The nanobody covers a mostly helical surface near the N-terminus of a bacterial YdhG-like domain-containing protein, where hydrophobic side chains lie among charged and polar ones.

Target sequence: MEEQHRTQLEDYFLSAPAAAQEKLQELRDILRGVAPSARELLKWGKPAFESNTILFAYAAHKAHLSFIPTGPALEPFKKELSGYTVKKDSVQFPYDQPLPGELIRKIAQYRKEDVEERGAKWKY

Starting nanobody: EVQLVESGGGLVQPGRSLTLSCAASGFDISDYIRGWYRQAPGKQRELVAAIRGERTVYADSVKGRFTISRDNAKNSIYLQMNSLRPEDTALYYCAAWRFFGTFHYWGQGTQVTVSS

Backbone model:
């Protein structure tokens, strides 16, 4: 990872609410495990993993994280996501609850395969 | 051996101040994000304050009252806690971590009790 990108990502993490700090690291670690070869950088002010295109992004808000794997990547997991707030292209994870790590990993893996094997793009 | 050792906890009355200290040995803490966590009985552990370089972050509940600082020459960080309240009562842990190498180092904790 380029030093400039590392510094920008670390500054992002430290600017997030204190309640977000451990959850951001946990989410990032899961995504790194799914896509160890992807670049990490900021896109439109959000941390993102990028290969041929953006695989997924995430963001810290006041009371929750947003995980942004695209809308199509969330569709196969609609039943498992029924307990969470799901937006057009993202899902929210409140800081006061554990992250659903295995579910996050499955969604991220699905998105990665969709991009790398089926030519999926960031703009669905 | 890698150690983080906290000190400065105690029993104090509301409105008073304490300074917590954390000394690191066995590694250079200046290469890490470092900070203070606290855990009250029956509650989840929460980040109180963190520092890396010149950047600091604070929990909303302590902003304006607590100040984190560092002394790289002494391989140490500090938490100045002013205007203490009963809700600040907790076990306070020093920690050091990096986002890009999953290690967390933790101290054993120092108790702060704010009571009449």
């Amino acid at each position: 990872m380029e030093e400039q990108h590392r510094t920008q990502l670390e500054d992002y993490f430290l600017s997030a609410p204190a309640a977000a700090q451990e959850k951001l690291q946990e989410l990032r670690d899961i995504l790194r495990g799914v896509a160890p070869s992807a670049r990490e950088l900021l896109k439109w002010g959000k941390p993102a993993f990028e290969s041929n295109t953006i695989l997924f992004a995430y963001a810290a808000h006041k009371a929750h994280l947003s995980f942004i794997p695209t809308g199509p990547a969330l569709e196969p997991f609609k039943k498992e996501l029924s307990g969470y707030t799901v937006k057009k292209d993202s899902v929210q994870f409140p800081y006061d609850q554990p992250l659903p790590g295995e579910l996050i990993r499955k969604i991220a893996q699905y998105r990665k395969e969709d991009v790398e094997e089926r030519g999926a793009k960031w703009k669905y | 051996e890698v150690q983080l050792v906290e000190s400065g906890g105690g029993l104090v009355q509301p409105g008073r101040s304490l300074t917590l200290s954390c000394a690191a040995s066995g590694f250079d803490i200046s290469d890490y994000i470092r900070g203070w966590y606290r855990q009250a009985p029956g509650k989840q552990r929460e980040l109180v304050a963190a520092i890396r370089g010149e950047r600091t972050v604070y929990a909303d509940s302590v902003k304006g009252r607590f100040t984190i600082s560092r002394d790289n020459a002494k391989n140490s960080i500090y938490l100045q806690m002013n205007s203490l309240r009963p809700e600040d009562t907790a076990l306070y842990y020093c920690a050091a971590w990096r986002f890009f190498g999953t290690f967390h180092y933790w101290g054993q904790g120092t108790q702060v009790t704010v009571s009449s």

All structures and binding effects here come from computed models of the complex, not from measurements. Numbering runs sequentially along each chain rather than following an antibody scheme. At the start, binder framework residues Y37 and L47 rest against target E22 and Q21, respectively. Each step modifies the current lead, the best design up to that point.

## Step 1: R55K

Binder R55, in CDR2, lies against target D11 and L14, forming a salt bridge with D11 and a hydrogen bond to S15. What does lysine do here?

Result: The design is predicted to bind better and becomes the current lead. K55 touches only target D11, while target L14 trades binder R52 for F99 as a neighbor. Position 55 loses contacts, so its own interactions do not explain the gain.

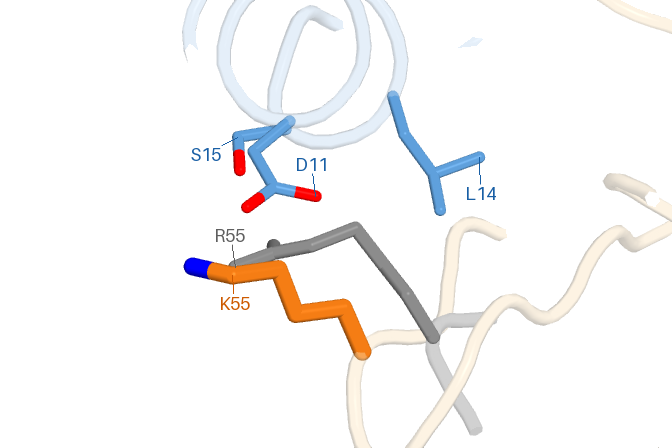
R55K beside target D11, L14 and S15, with the old side chain gray, the new one orange and target residues blue. Dashes in these pictures mark polar contacts in a single prediction; the discussion ignores those that don't recur across predictions.

## Step 2: R52K, V57I, F100M

In CDR2, R52 forms salt bridges with target E10 and D11, and V57 touches target A18. In CDR3, F100 meets target R6, L9, E10, F13 and R28. How do these substitutions fare together?

Result: The ranking is about the same, and the lead stays. K52 keeps the E10 bridge and I57 adds target L14 and Q21, but M100 touches only target M1, R6 and R28. Gains and losses may cancel.

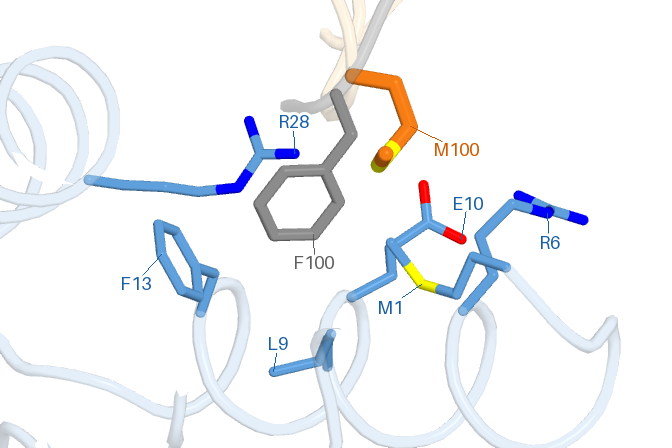
F100M with target M1, R6, L9, E10, F13 and R28.

## Step 3: V57L

Binder V57 contacts only target A18. What follows from the larger leucine?

Result: The calculation disfavors it. L57 reaches target L14, A18 and Q21, but the salt bridge between binder R45 and target E22 disappears. Leucine may make its wider contact at the expense of fit elsewhere.

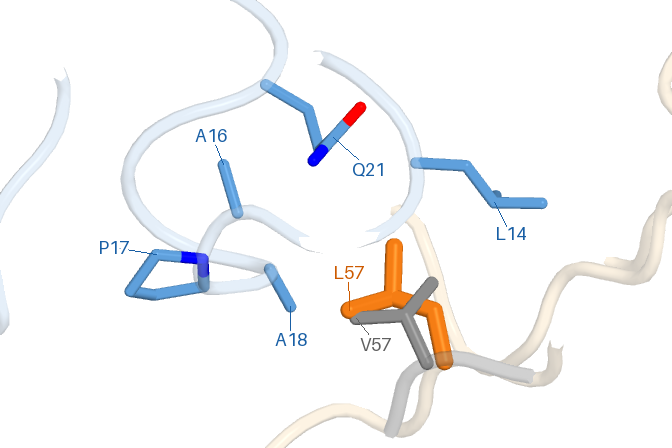
V57L with target L14, A16, P17, A18 and Q21.

## Step 4: R52K, V57I, F99L

Binder R52 pairs with target E10 and D11, and V57 sits on target A18. CDR3 residue F99 touches target E10, F13 and L14, with a backbone hydrogen bond to Q25. What if all three binder residues change?

Result: This design ranks better and is the new lead. K52 rests on target L14, I57 spans L14, A18 and Q21, and L99 touches E10 and F13. Binder I33 also reaches L14. Gathering aliphatic groups around that leucine plausibly helps, though no single substitution can take the credit.

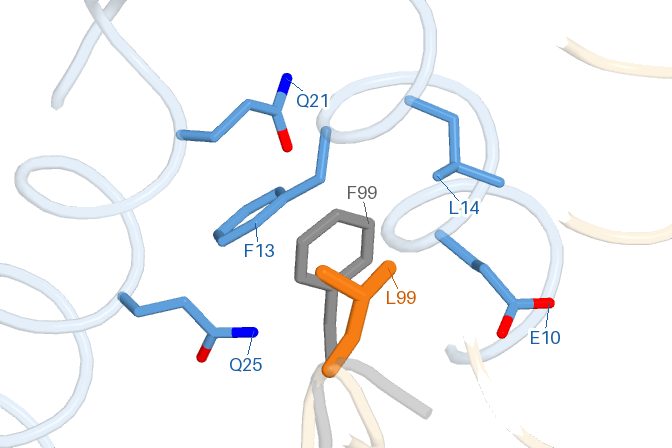
F99L with target E10, F13, L14, Q21 and Q25.

## Step 5: I57L

Binder I57 spans target L14, A18 and Q21. How does its isomer leucine compare?

Result: The predicted effect is negative. L57 loses target L14, binder L47 loses target A18, and binder F100 loses target F13. Leucine has now trailed both valine and isoleucine, suggesting that a branch close to the backbone fits this site better.

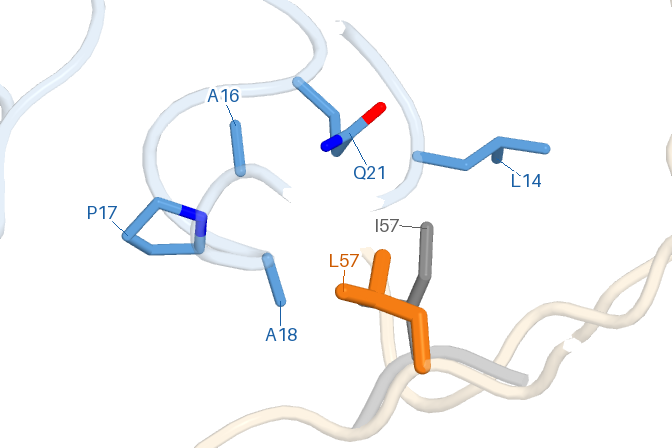
I57L with target L14, A16, P17, A18 and Q21.

## Step 6: I33V

In CDR1, I33 leans on target L14. What happens with valine, one carbon smaller?

Result: Valine is favored by the calculation and carried forward. V33 still touches L14, so the smaller side chain appears sufficient, but the contacts do not show why it is preferred.

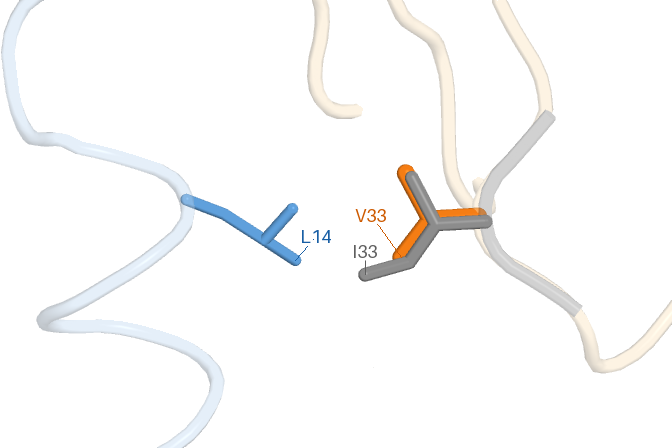
I33V beside target L14.

## Step 7: W97L

CDR3 residue W97 only grazes target Q25. How does leucine fare in its place?

Result: The design ranks far worse, and the calculation finds no reliable placement for the nanobody. With so little direct contact, the large tryptophan ring may instead support the shape of CDR3.

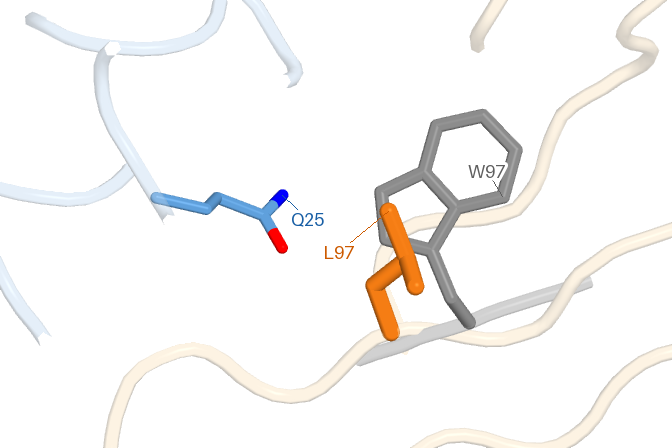
W97L beside target Q25.

## Step 8: Y58F

Y58, in CDR2, brushes target A18. What does removing its hydroxyl do?

Result: The predicted effect is neutral, and the lead keeps tyrosine. F58 has the same marginal contact with A18, suggesting that the hydroxyl contributes little.

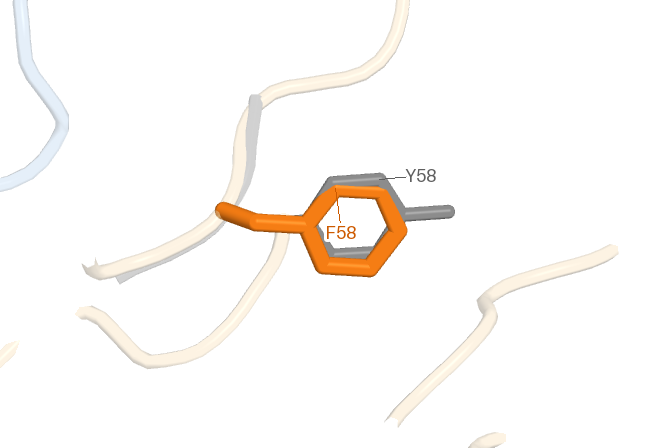
Y58F, with no target residue near enough to draw.

## Step 9: I57L, Y58F, W97Y, F100V

Binder I57 covers target L14, A18 and Q21, while Y58 and W97 skim target A18 and Q25, respectively. F100 nestles among target M1, R6, L9, E10, F13 and R28. What is the combined effect of these substitutions?

Result: The variant is predicted to bind worse. V100 retains only target R6, L57 loses A18, and F58 stays peripheral. Y97 settles against Q25 and binder K52 gains a salt bridge with target D11, but lost hydrophobic packing probably outweighs these gains. The individual effects cannot be separated.

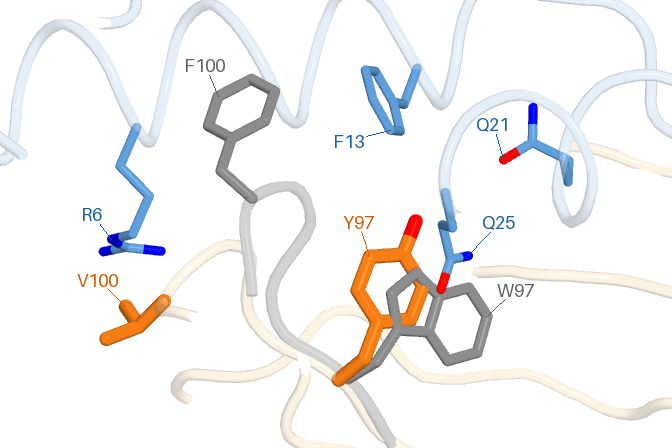
F100V and W97Y with target R6, F13, Q21 and Q25, the old binder overlaid on the new pose.

## Step 10: S30I

CDR1 residue S30 has no consistent contact with the target. What comes of replacing this small polar residue with isoleucine?

Result: The design ranks better, and I30 joins the lead. It makes no lasting target contact either, so any benefit is presumably indirect, perhaps through the conformation of CDR1.

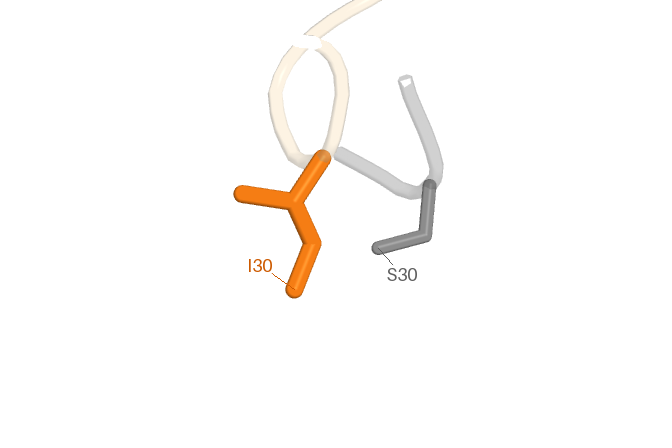
S30I, with no target residue near enough to draw.

## Step 11: H104K

H104, in CDR3, lightly touches target Q25. How does a positively charged lysine compare?

Result: The ranking is essentially unchanged, so H104 stays. K104 just reaches target E22, probably too loosely for the opposite charges to matter.

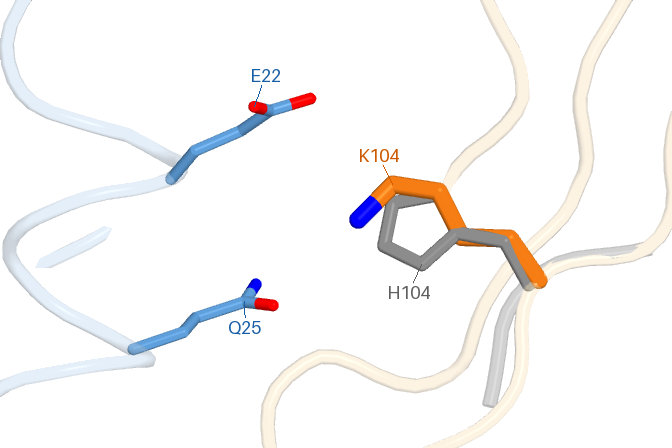
H104K with target E22 and Q25.

## Step 12: F100Y

Binder F100 sits among target M1, R6, L9, E10, F13 and R28. What does adding a hydroxyl to its ring do?

Result: Tyrosine is predicted to bind far worse. Y100 keeps only R6 and R28, although it makes a backbone hydrogen bond to R28. The hydrophobic surface of L9 and F13 probably offers the hydroxyl neither room nor a partner.

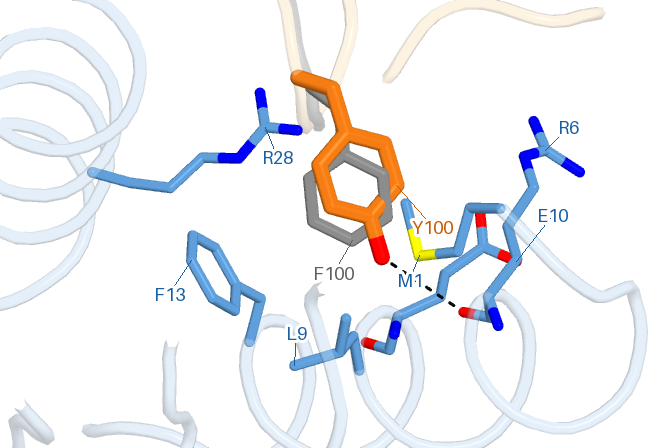
F100Y with target M1, R6, L9, E10, F13 and R28.

## Step 13: K55M

In the current lead, binder K55 lies against target L14. What happens with methionine, similar in length but uncharged?

Result: The calculation strongly disfavors it. M55 still touches L14, so packing does not explain the drop. A positive charge near target D11 may be what matters, since both arginine and lysine contact that residue in earlier models.

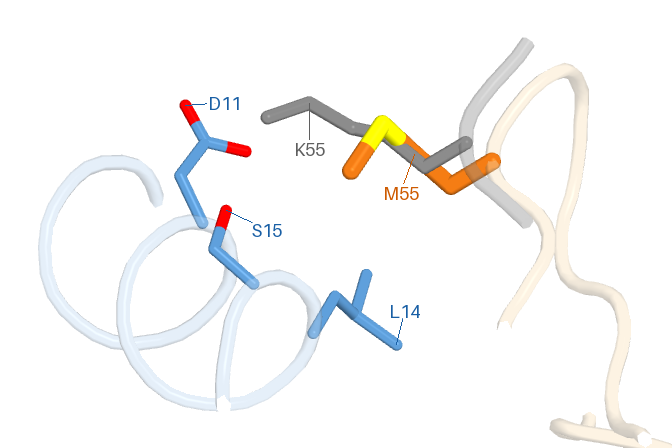
K55M with target D11, L14 and S15.

## Step 14: T102D

CDR3 residue T102 rests against target D29. How does aspartate fare there?

Result: It ranks worse. D102 has no persistent contact with the target, likely because its carboxylate and that of D29 repel each other.

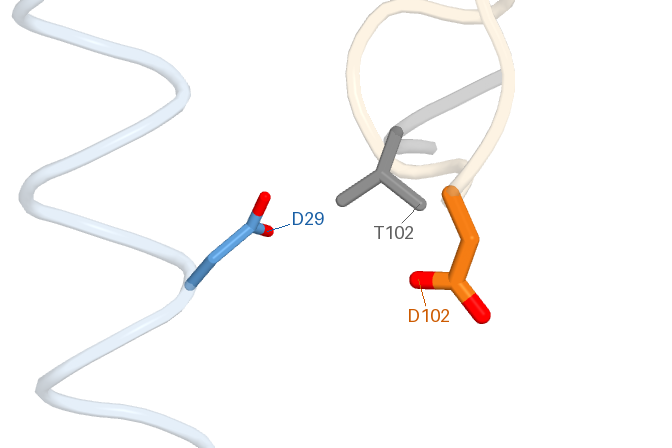
T102D beside target D29.

## Step 15: F100Q

Binder F100 contacts charged target residues R6, E10 and R28 as well as nonpolar M1, L9 and F13. What does glutamine do in this mixed setting?

Result: The predicted effect is strongly negative. Q100 merely grazes R6, and the nanobody shifts. Binder I57 loses target A18, L99 loses target L14, and R98 approaches the like-charged target R6. New contacts of K52 with target D11 and W97 with target Q25 do not compensate. Despite its charges, the site seems to need a hydrophobic occupant.

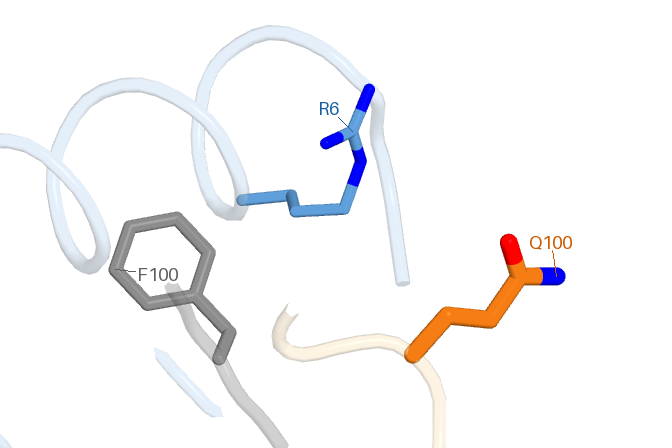
F100Q beside target R6, the old binder overlaid on the new pose.

## Step 16: W97F

Binder W97 has only a glancing contact with target Q25. How does a smaller aromatic ring compare?

Result: Phenylalanine ranks far worse and, like leucine, yields no dependable model of the complex. Aromatic character alone appears insufficient. Tyrosine does allow a pose in step 9, but alongside other substitutions and in a design that ranks worse.

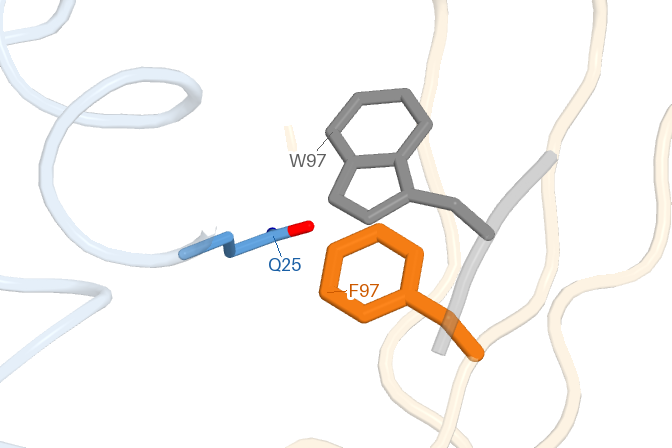
W97F beside target Q25.

## Step 17: W97V, L99G, F100T, T102P

Within CDR3, W97 skims target Q25, L99 touches target E10, F13 and L14, F100 fills the site around target L9 and F13, and T102 meets target D29. What follows from replacing them together?

Result: The combination is strongly disfavored, with no trustworthy binding pose. Smaller side chains remove hydrophobic surface, and glycine and proline may reshape the loop, but their shares in the loss are unknown.

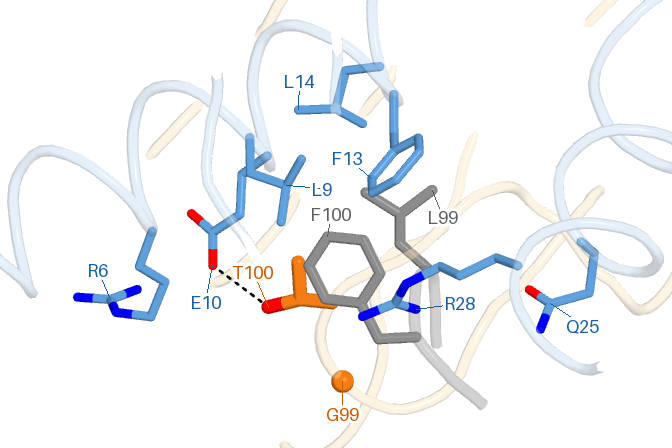
F100T and L99G with target R6, L9, E10, F13, L14, Q25 and R28.

## Step 18: Y32F, R98E, F103A, H104K

Y32 in CDR1 and F103 in CDR3 lack stable target contacts, while CDR3 residues R98 and H104 brush target Q25. How does this set fare?

Result: It is predicted to bind better and becomes the lead. E98 still brushes Q25, and the other new residues make no regular target contact. Elsewhere, binder V33 picks up target L14 and K52 packs against target E10. Reversing the charge at 98 might ease repulsion from target R6, but no substitution is isolated as the cause, and H104K alone is neutral in step 11.

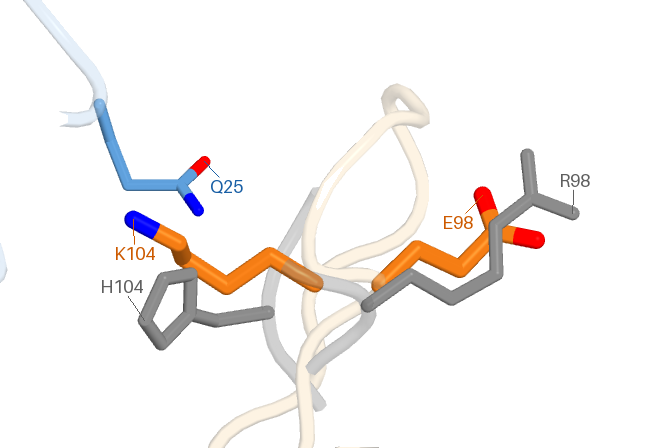
R98E and H104K with target Q25.

## Step 19: I30S, K52R, I57V

Binder I30 has no firm target contact, K52 touches target L14 and forms a salt bridge with E10, and I57 spans target L14, A18 and Q21. What happens when their starting residues return?

Result: The design ranks worse, and the lead stands. R52 keeps the salt bridge and the L14 contact, S30 stays off the target, and V57 loses Q21. Valine's shorter reach may contribute, as may undoing the substitution favored in step 10.

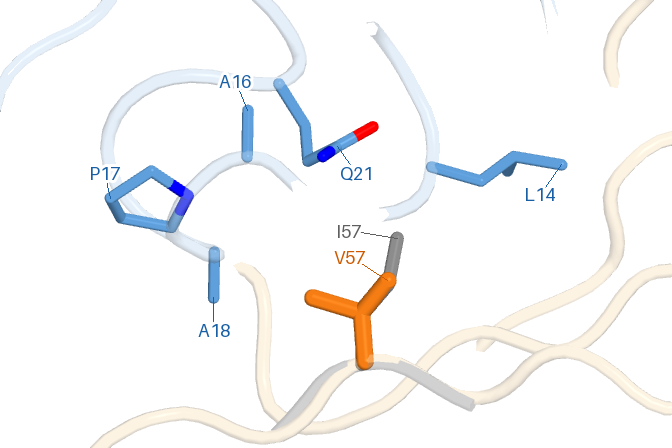
I57V with target L14, A16, P17, A18 and Q21.

## What the target asks of a binder

The best design comes from step 18 and ranks far better than the start, with a confidently predicted interface. It carries S30I, Y32F, I33V, R52K, R55K, V57I, R98E, F99L, F103A and H104K.

Final nanobody: EVQLVESGGGLVQPGRSLTLSCAASGFDIIDFVRGWYRQAPGKQRELVAAIKGEKTIYADSVKGRFTISRDNAKNSIYLQMNSLRPEDTALYYCAAWELFGTAKYWGQGTQVTVSS

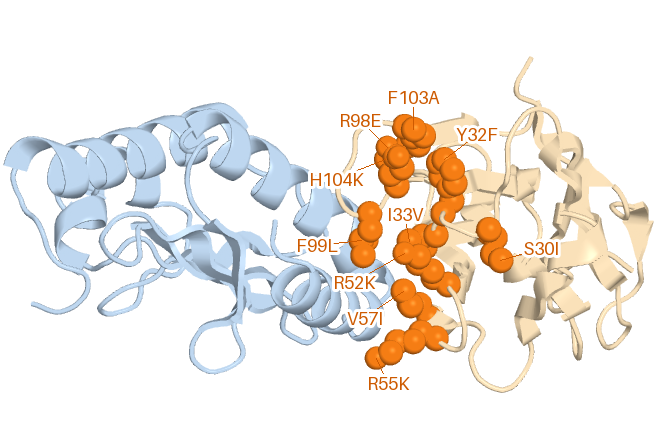
The final complex, with the target pale blue, the binder pale orange and side chains that differ from the start as orange spheres.

The predictions favor a hydrophobic center: phenylalanine at binder position 100 against target L9, F13 and their neighbors, with L99, V33 and I57 gathered around target L14. Beside it, they favor positive side chains, with K52 and K55 pairing with target E10 and D11. In the framework, Y37 hydrogen-bonds to target E22 and L47 covers target A18 and Q21, though neither position is varied. Tryptophan at 97 and isoleucine at 30 are preferred despite little or no direct contact.

The predictions argue against a polar or small side chain at binder position 100, a smaller replacement for W97, leucine at 57, loss of the positive charge at 55, and an acidic residue at 102 facing target D29.